Side-chain changes in a nanobody against a Nitrospirota protein

The target was a restriction endonuclease domain-containing protein from Nitrospirota, and the binder was a nanobody (VHH). All structures and binding effects here are model predictions, and experiments might show otherwise.

Target sequence: MNAILRETGIETIHDQVVSEAAQRWARAFHCKVTIRTTSDHNPWADPGQQSDIAGWSFSPRGNSMQWMAEVETEDSLQNPDTQYKWKRTAVAGVPMYLLIPRGNRAQAERIAASVDLRFSSIYEYGFVNGVVQIL

Starting nanobody: EVQLVESGGGLVQPGGSLRLSCAASGFILSYYIMSWVRQAPGKGLEWIGRIFLSGSTKYNPSLKSLVTISRDNSKNTLYLQMNSLRAEDTATYYCARIEPWFETIDYWGQGTTVTVSS

Computed backbone of the complex, before any changes:
Amino acid sequence: MNAILRETGIETIHDQVVSEAAQRWARAFHCKVTIRTTSDHNPWADPGQQSDIAGWSFSPRGNSMQWMAEVETEDSLQNPDTQYKWKRTAVAGVPMYLLIPRGNRAQAERIAASVDLRFSSIYEYGFVNGVVQIL
Amino acid sequence: EVQLVESGGGLVQPGGSLRLSCAASGFILSYYIMSWVRQAPGKGLEWIGRIFLSGSTKYNPSLKSLVTISRDNSKNTLYLQMNSLRAEDTATYYCARIEPWFETIDYWGQGTTVTVSS
């Protein structure tokens, strides 16, 4: 099973990876995290957020984006529009992280190089007993 | 190529103060969680503290009143200020870059040695 079962239904692979990374990175970066999922109906979502995940810090002057992340699937890596999505997201000028399915690092690196984009890290994910694992 | 080079260690008397520096190259320091760790002779690695992308810090509770981590982004340099040093603070001090998924060290330097001796 490639989905987390919840009271609200079965999440897509994309949304499972987004949720896992967001929970982990809110703790690791000591920050607030916002997400954008295909199944998420959140009226509080930042309408300017184009990335799947964004990390924020509080200050007296308001919230400041600190980093963001993109989650791809086998299908989305094959989509020729993916490189343009990454480029648009990179305009924010903060560190970017990429999560991709296991076995796709070389392709992701080629795509990133084609648009002169450097991710701070690229993570390869898989599933063990229906749970997202970074490999 | 990522490099971290620590400096500023040396011999100091008990009760003294010392500031360590860590020059980073090959990456933008403020894009990463950075940490200071130390290893006393014959001991395991001990966490001192972290500085997050925003500049906020978190310290090992047993050291919190004695240390301050800061950075100068224009010089791509991380600092550790240590005060009220004791003999048990004798150690090699390392600057470390933290990998955020596993919260492990992915790069660290050769370290700088601090000896606290009367």

Residues are numbered sequentially along each chain, not by an antibody scheme. The starting design gathered four side chains around the target's helical Phe29: Ile33 from CDR1, Phe52 and Leu53 from CDR2, and Pro100 from CDR3. Phe52 also touched target His30, Leu53 reached target Trp67, and the binder's Ser54 made a backbone hydrogen bond with target Gln66. Tyr31 in CDR1 rested on target Pro95.

In CDR3, Trp101 lay against the target's Glu20, Ala21, Arg24, Trp25, Tyr123 and Ile134. Around it, Glu99 hydrogen-bonded to target Tyr123, Phe102 leaned on target Ile134, and Glu103 touched target Ala28 while forming a salt bridge with target Arg27. This design was the first parent, meaning the best design so far, from which each variant was made and against which it was judged.

1. I33V/P100D, in CDR1 and CDR3, ranked far lower than the parent. Both original residues had touched target Phe29, and the variant could not be placed with confidence. Valine offers less hydrophobic surface and aspartate brings a charge toward an aromatic ring, so either change could have been responsible.

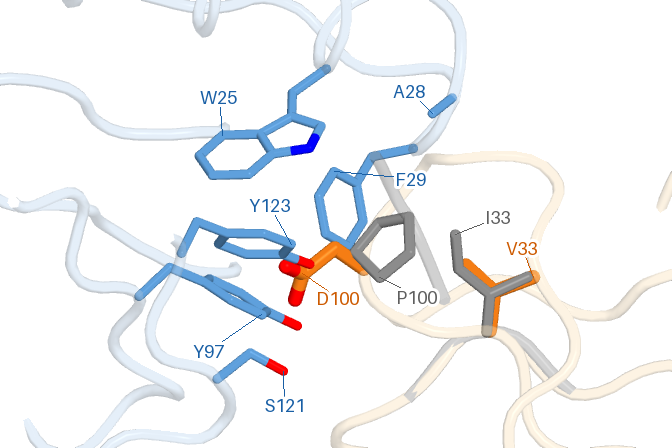
I33V/P100D overlaid on the parent's pose near target Trp25, Phe29 and Tyr123, with old side chains gray, new ones orange and target residues blue. Throughout, dashed lines are the polar contacts of just the one model drawn; some don't hold up in repeat predictions, and the text doesn't count them.

2. With L53R in CDR2, the modelled interaction became much weaker. Leucine had nestled against target Phe29 and Trp67, whereas arginine yielded no reliable pose. A long, charged side chain probably suited that aromatic surface poorly.

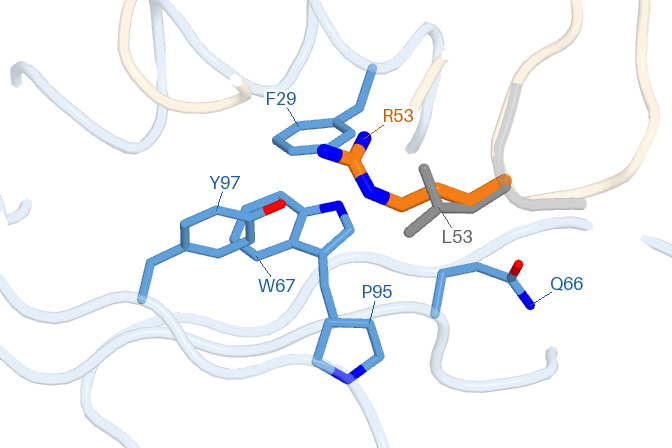
L53R overlaid on the parent's pose beside target Phe29, Gln66 and Trp67.

3. S54R, also in CDR2, made a far poorer predicted binder. Serine's hydrogen bond with target Gln66 involved the backbone, so that contact alone did not explain the drop. Arginine may have been too bulky, but there was no dependable structure to check.

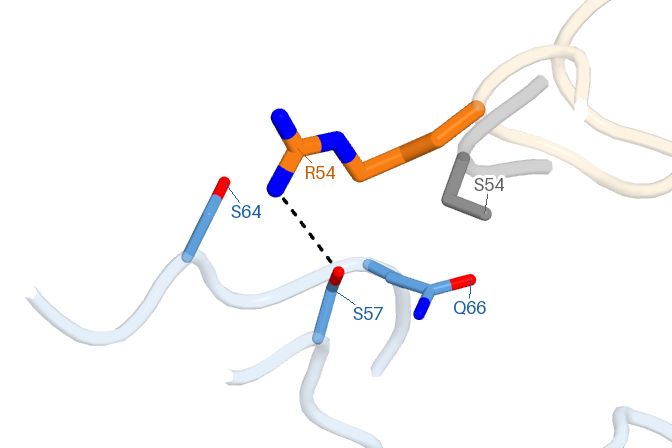
S54R with target Ser57, Ser64 and Gln66.

4. F52Y/F102Y, in CDR2 and CDR3, ranked higher and became the parent. Each change added a hydroxyl to an existing ring. Tyr52 stayed against target Phe29 and His30, while Tyr102 kept its contact with target Ile134 and added hydrogen bonds to that residue's backbone and to target Gln133. Elsewhere, the binder's Tyr31 gained a backbone hydrogen bond with target Tyr97, Tyr32 bonded to target Ser121, and Ile33 reached target Ala28, while Glu99 and Trp101 lost touch with target Tyr123. This round alone could not divide the credit between the tyrosines.

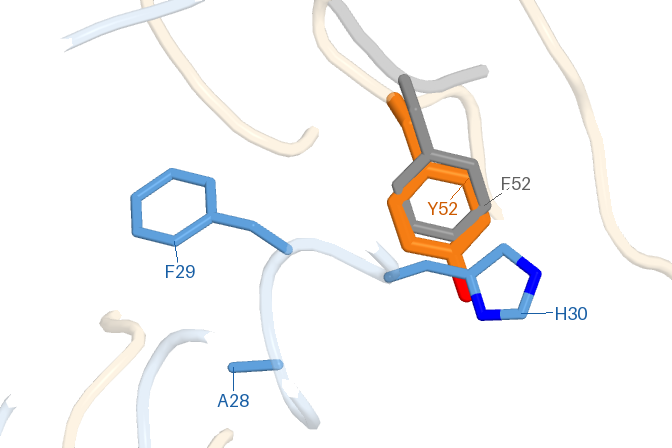
F52Y beside target Ala28, Phe29 and His30.

5. The CDR3 pair Y102R/E103A greatly weakened the modelled interaction. It removed the ring that had lain on target Ile134 and shortened the side chain touching target Ala28, leaving no trustworthy pose. It also made the loop more positive near target Arg24 and Arg27, which may have caused repulsion.

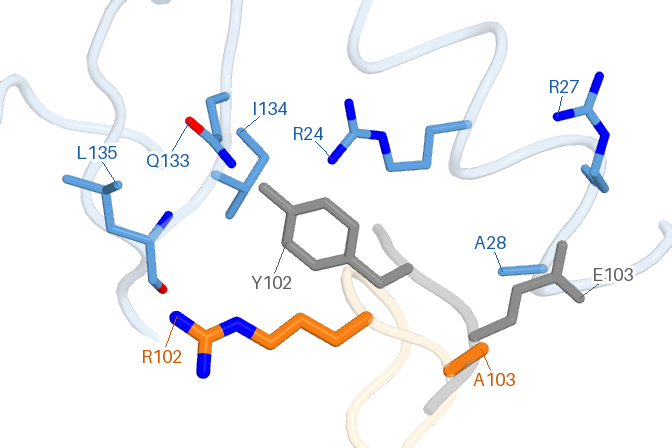
Y102R/E103A with target Arg24, Arg27, Ala28 and Ile134.

6. R50K/Y102N, in CDR2 and CDR3, ranked far below the parent. The binder's Arg50 had only grazed target Ala28, whereas Tyr102 had engaged target Gln133 and Ile134. Losing the ring seemed the likelier cause, although the changes were not separated and the variant's placement was uncertain.

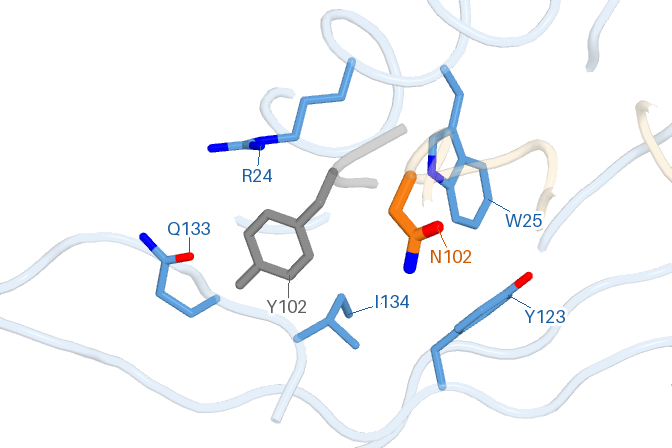
Y102N overlaid on the parent's pose near target Arg24, Gln133 and Ile134.

7. Y52F, which restored the starting residue in CDR2, gave a much poorer predicted binder. No convincing pose emerged. This single change indicated that the Tyr52 hydroxyl mattered, at least alongside Tyr102. The contacts did not explain why, since both rings had touched target Phe29 and His30 in earlier designs.

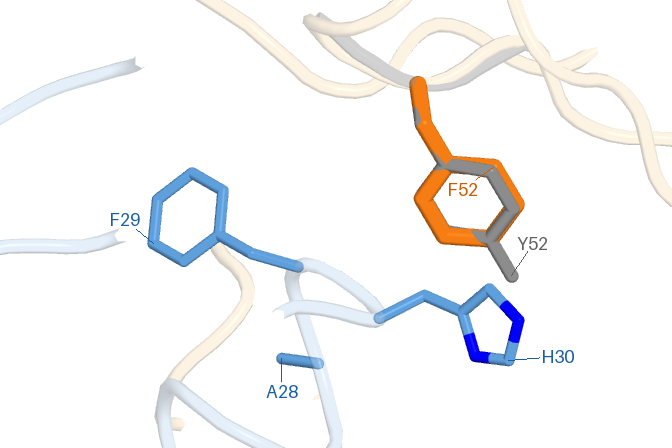
Y52F overlaid on the parent's pose at target Ala28, Phe29 and His30.

8. L53F/P100F, in CDR2 and CDR3, ranked much lower. In the parent, Leu53 had met target Phe29 and Trp67, and Pro100 had met target Trp25 and Phe29. The variant found no clear placement, perhaps because the larger rings crowded this patch despite being hydrophobic.

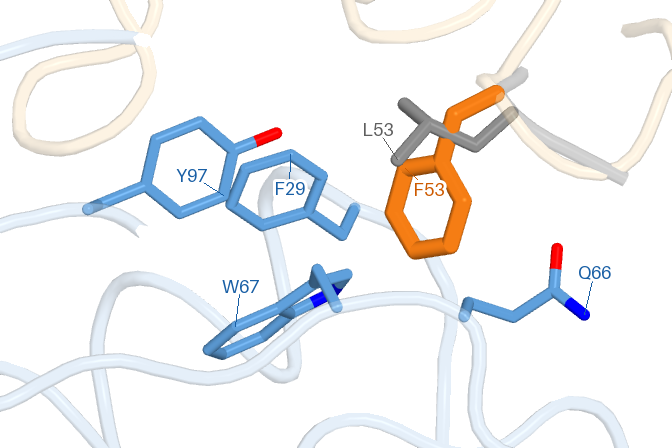
L53F overlaid on the parent's pose near target Phe29, Trp67 and Tyr97.

9. L53F on its own left the modelled interaction far weaker. Replacing the leucine against target Phe29 and Trp67 was thus enough to lose a reliable pose, even with the binder's Pro100 intact. Together with round 2, this suggested that the site needed leucine's size and shape as well as its nonpolar character.

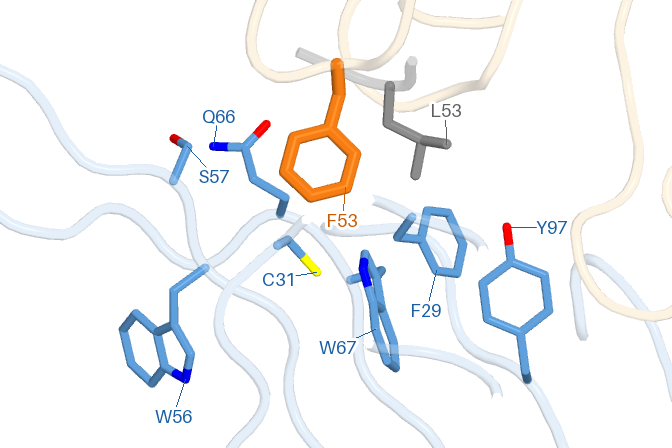
L53F among target Phe29, Trp56, Gln66 and Trp67.

10. Y31S/E103D, in CDR1 and CDR3, produced a far poorer predicted binder. Tyr31 had covered target Pro95 and made a backbone hydrogen bond with target Tyr97, while Glu103 had touched target Ala28. Both replacements were shorter and may have fallen out of reach, but no credible pose was available to show it.

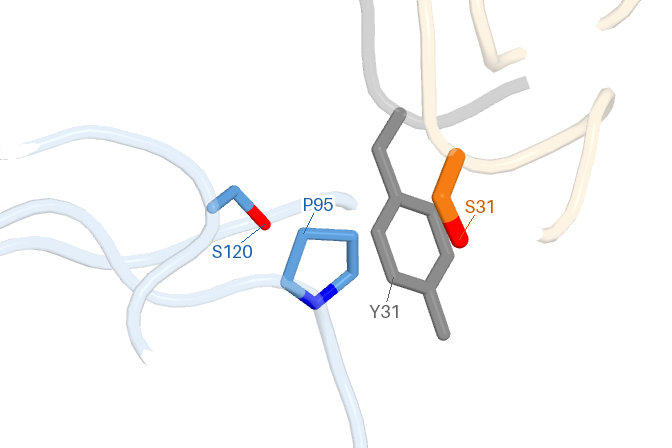
Y31S near target Pro95 and Ser120.

11. Y32L/Y102F, again in CDR1 and CDR3, fell far down the ranking. Tyr32 had hydrogen-bonded to target Ser121 and the Ser120 backbone, and Tyr102 to target Gln133 and the Ile134 backbone. Neither new side chain could make such bonds, and the pose was unresolved. Phe102 had been compatible with the starting pose, which cast more suspicion on Leu32 or the combination.

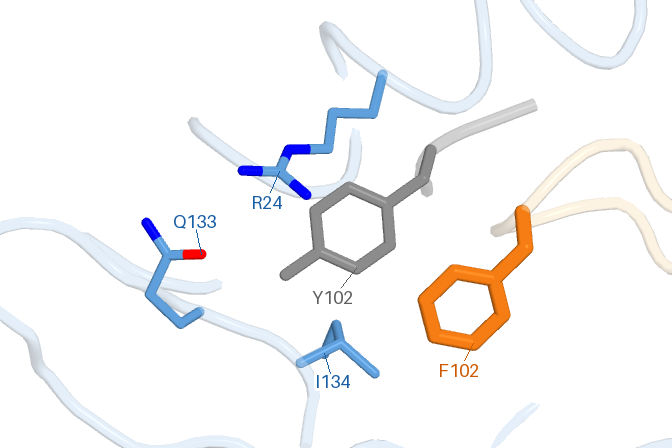
Y102F with target Arg24, Gln133 and Ile134.

12. With Y32Q in CDR1, the modelled interaction grew stronger, and this variant became the parent. Glutamine kept the hydrogen bonds to target Ser121 and the Ser120 backbone but gave up tyrosine's packing against Ser120. The binder's Trp101 also lost contact with target Trp25. A flexible amide apparently served this polar spot without a ring, though the contacts did not fully explain the gain.

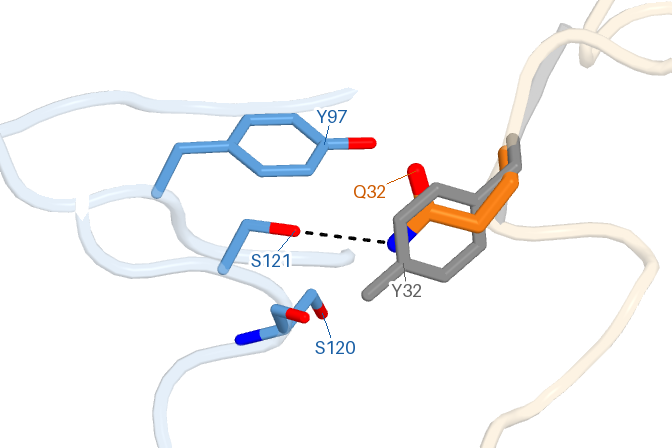
Y32Q beside target Tyr97, Ser120 and Ser121.

13. P100L/W101E in CDR3 ranked far lower than the new parent. Pro100 had sat against target Trp25, Phe29 and Tyr123. Trp101 had spanned from the target's helical Glu20, Ala21 and Arg24 to its Leu99, Val132, Gln133 and Ile134. The variant had no dependable pose. Glutamate probably could not replace so broad a ring, and losing proline may also have loosened the loop.

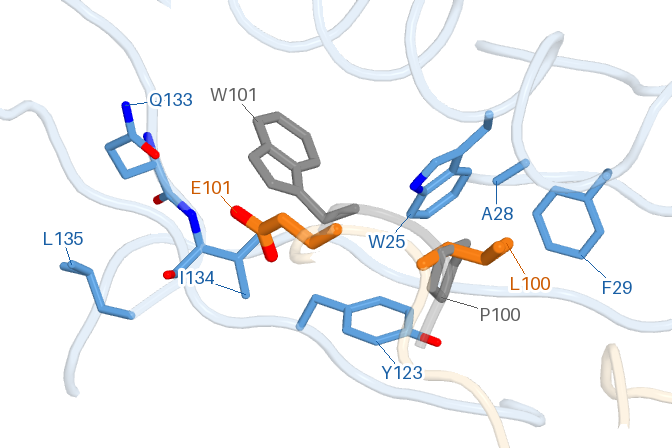
P100L/W101E overlaid on the parent's pose near target Trp25, Phe29, Tyr123 and Ile134.

14. Q32L/P100G, in CDR1 and CDR3, was a much poorer predicted binder. Leucine lacked the amide that had bonded to target Ser120 and Ser121, while glycine removed the rigid ring facing target Trp25, Phe29 and Tyr123. Either loss could explain why no confident placement was found.

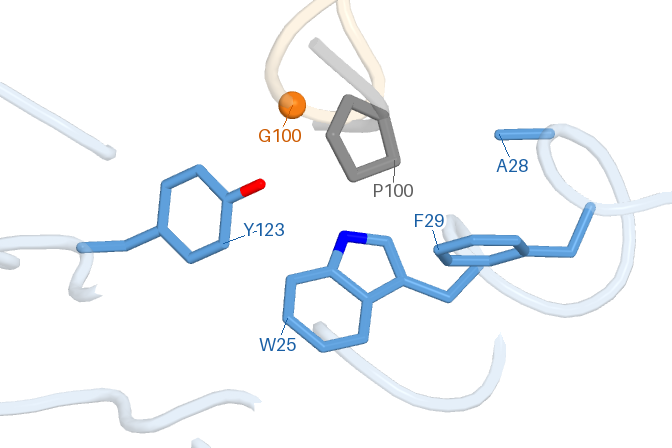
P100G overlaid on the parent's pose beside target Trp25, Phe29 and Tyr123.

15. Y102M in CDR3 weakened the modelled interaction sharply. Tyrosine had provided a flat face against target Ile134 as well as hydrogen bonds, and methionine gave no reliable pose. Since phenylalanine had also fitted here, an aromatic ring seemed to offer something that a flexible hydrophobic chain could not.

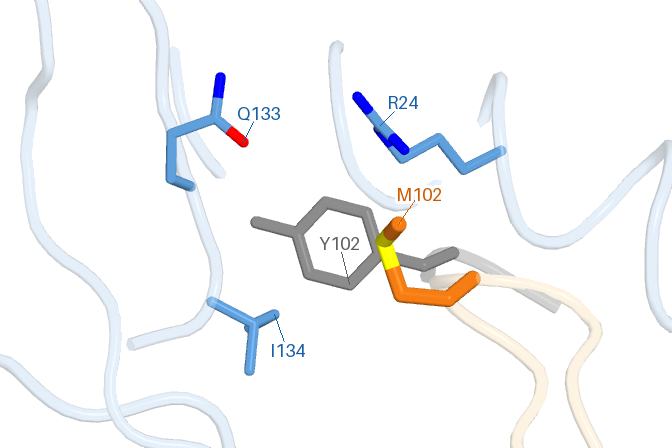
Y102M near target Arg24, Gln133 and Ile134.

16. R50V/P100E, in CDR2 and CDR3, ranked far lower. The nanobody adopted a different pose, with Val50 on target Trp44 and Glu100 in a salt bridge with target Lys32. In the parent, Arg50 had brushed target Ala28 and Pro100 had faced the aromatic patch around target Phe29. The new contacts apparently did not make up for leaving that arrangement.

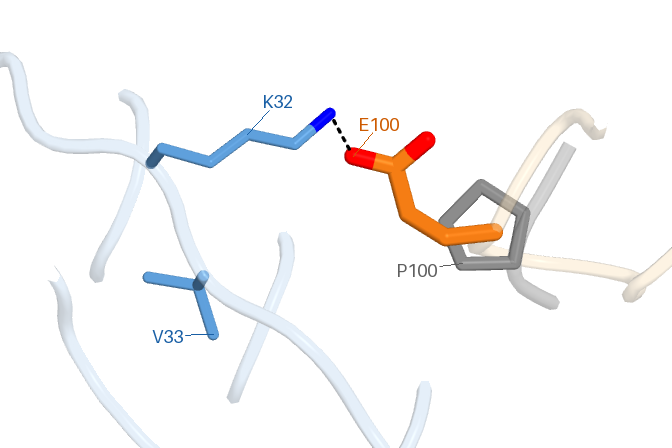
P100E near target Lys32 and Val33, with the parent overlaid on the variant's pose.

17. Y52W/W101Y, in CDR2 and CDR3, yielded a far poorer predicted binder. It enlarged the ring facing target Phe29 and His30 and shrank the one reaching from target Glu20 to Ile134, and the pose became uncertain. Keeping both positions aromatic was not enough, so ring size probably mattered at one or both.

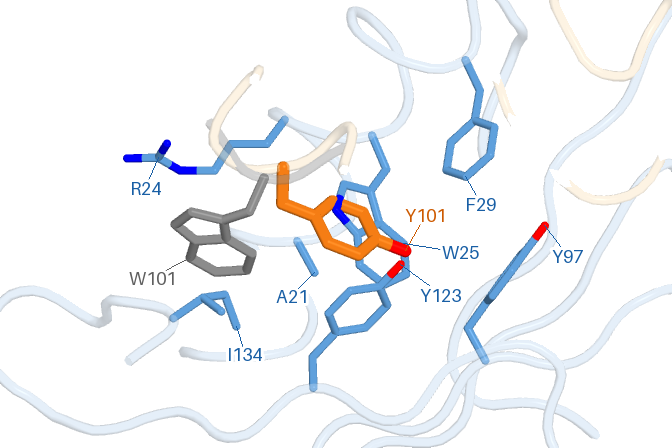
W101Y overlaid on the parent's pose among target Ala21, Arg24, Trp25 and Ile134.

18. Y31W/Y102F, in CDR1 and CDR3, ranked higher and was kept. Trp31 extended the contact with target Pro95 along the loop to Gly93 and Val94, though the backbone bond with target Tyr97 disappeared. Phe102 stayed on target Ile134 without tyrosine's hydrogen bonds. The binder's Glu99 regained its packing and hydrogen bond with target Tyr123, and Leu53 reached target Gln66. Meanwhile, Gln32 lost its bonds to target Ser120 and Ser121, and Ile33 left target Ala28. Broader packing may have outweighed these losses, but neither change was tested alone.

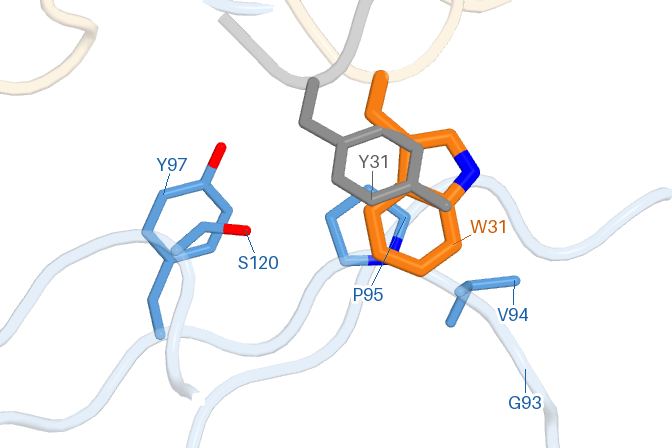
Y31W beside target Gly93, Val94 and Pro95.

The best design came from round 18 and ranked far above the start. It carried Y31W/Y32Q/F52Y, with position 102 back at phenylalanine, and its interface was predicted with confidence.

Final nanobody: EVQLVESGGGLVQPGGSLRLSCAASGFILSWQIMSWVRQAPGKGLEWIGRIYLSGSTKYNPSLKSLVTISRDNSKNTLYLQMNSLRAEDTATYYCARIEPWFETIDYWGQGTTVTVSS

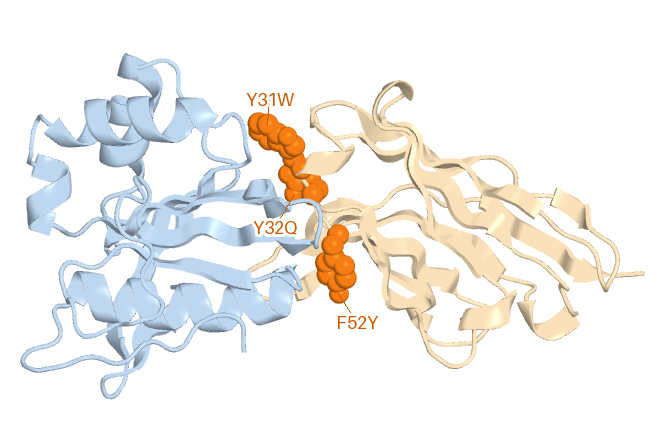
The final complex, with the target pale blue, the binder pale orange and side chains that differ from the start as orange spheres.

The predictions favored a binder that enclosed target Phe29 with closely fitting side chains: Ile33, Tyr52, Leu53 and Pro100. Single changes supported tyrosine over phenylalanine at 52, leucine over arginine or phenylalanine at 53, and serine over arginine at neighboring 54. In CDR3, the favored designs kept Trp101 between the target's helix and Ile134, with phenylalanine or tyrosine at 102 and glutamates at 99 and 103. In CDR1, the predictions preferred polar glutamine at 32 and, when paired with Phe102, a broad tryptophan at 31 over the target's Gly93 to Pro95 loop.

They argued against extra charge or bulk around target Phe29 and against a nonaromatic residue at binder position 102. Every variant that replaced the binder's Pro100, Trp101 or Glu103, or put leucine at 32, also ranked far lower, although each carried another change that could have shared the blame.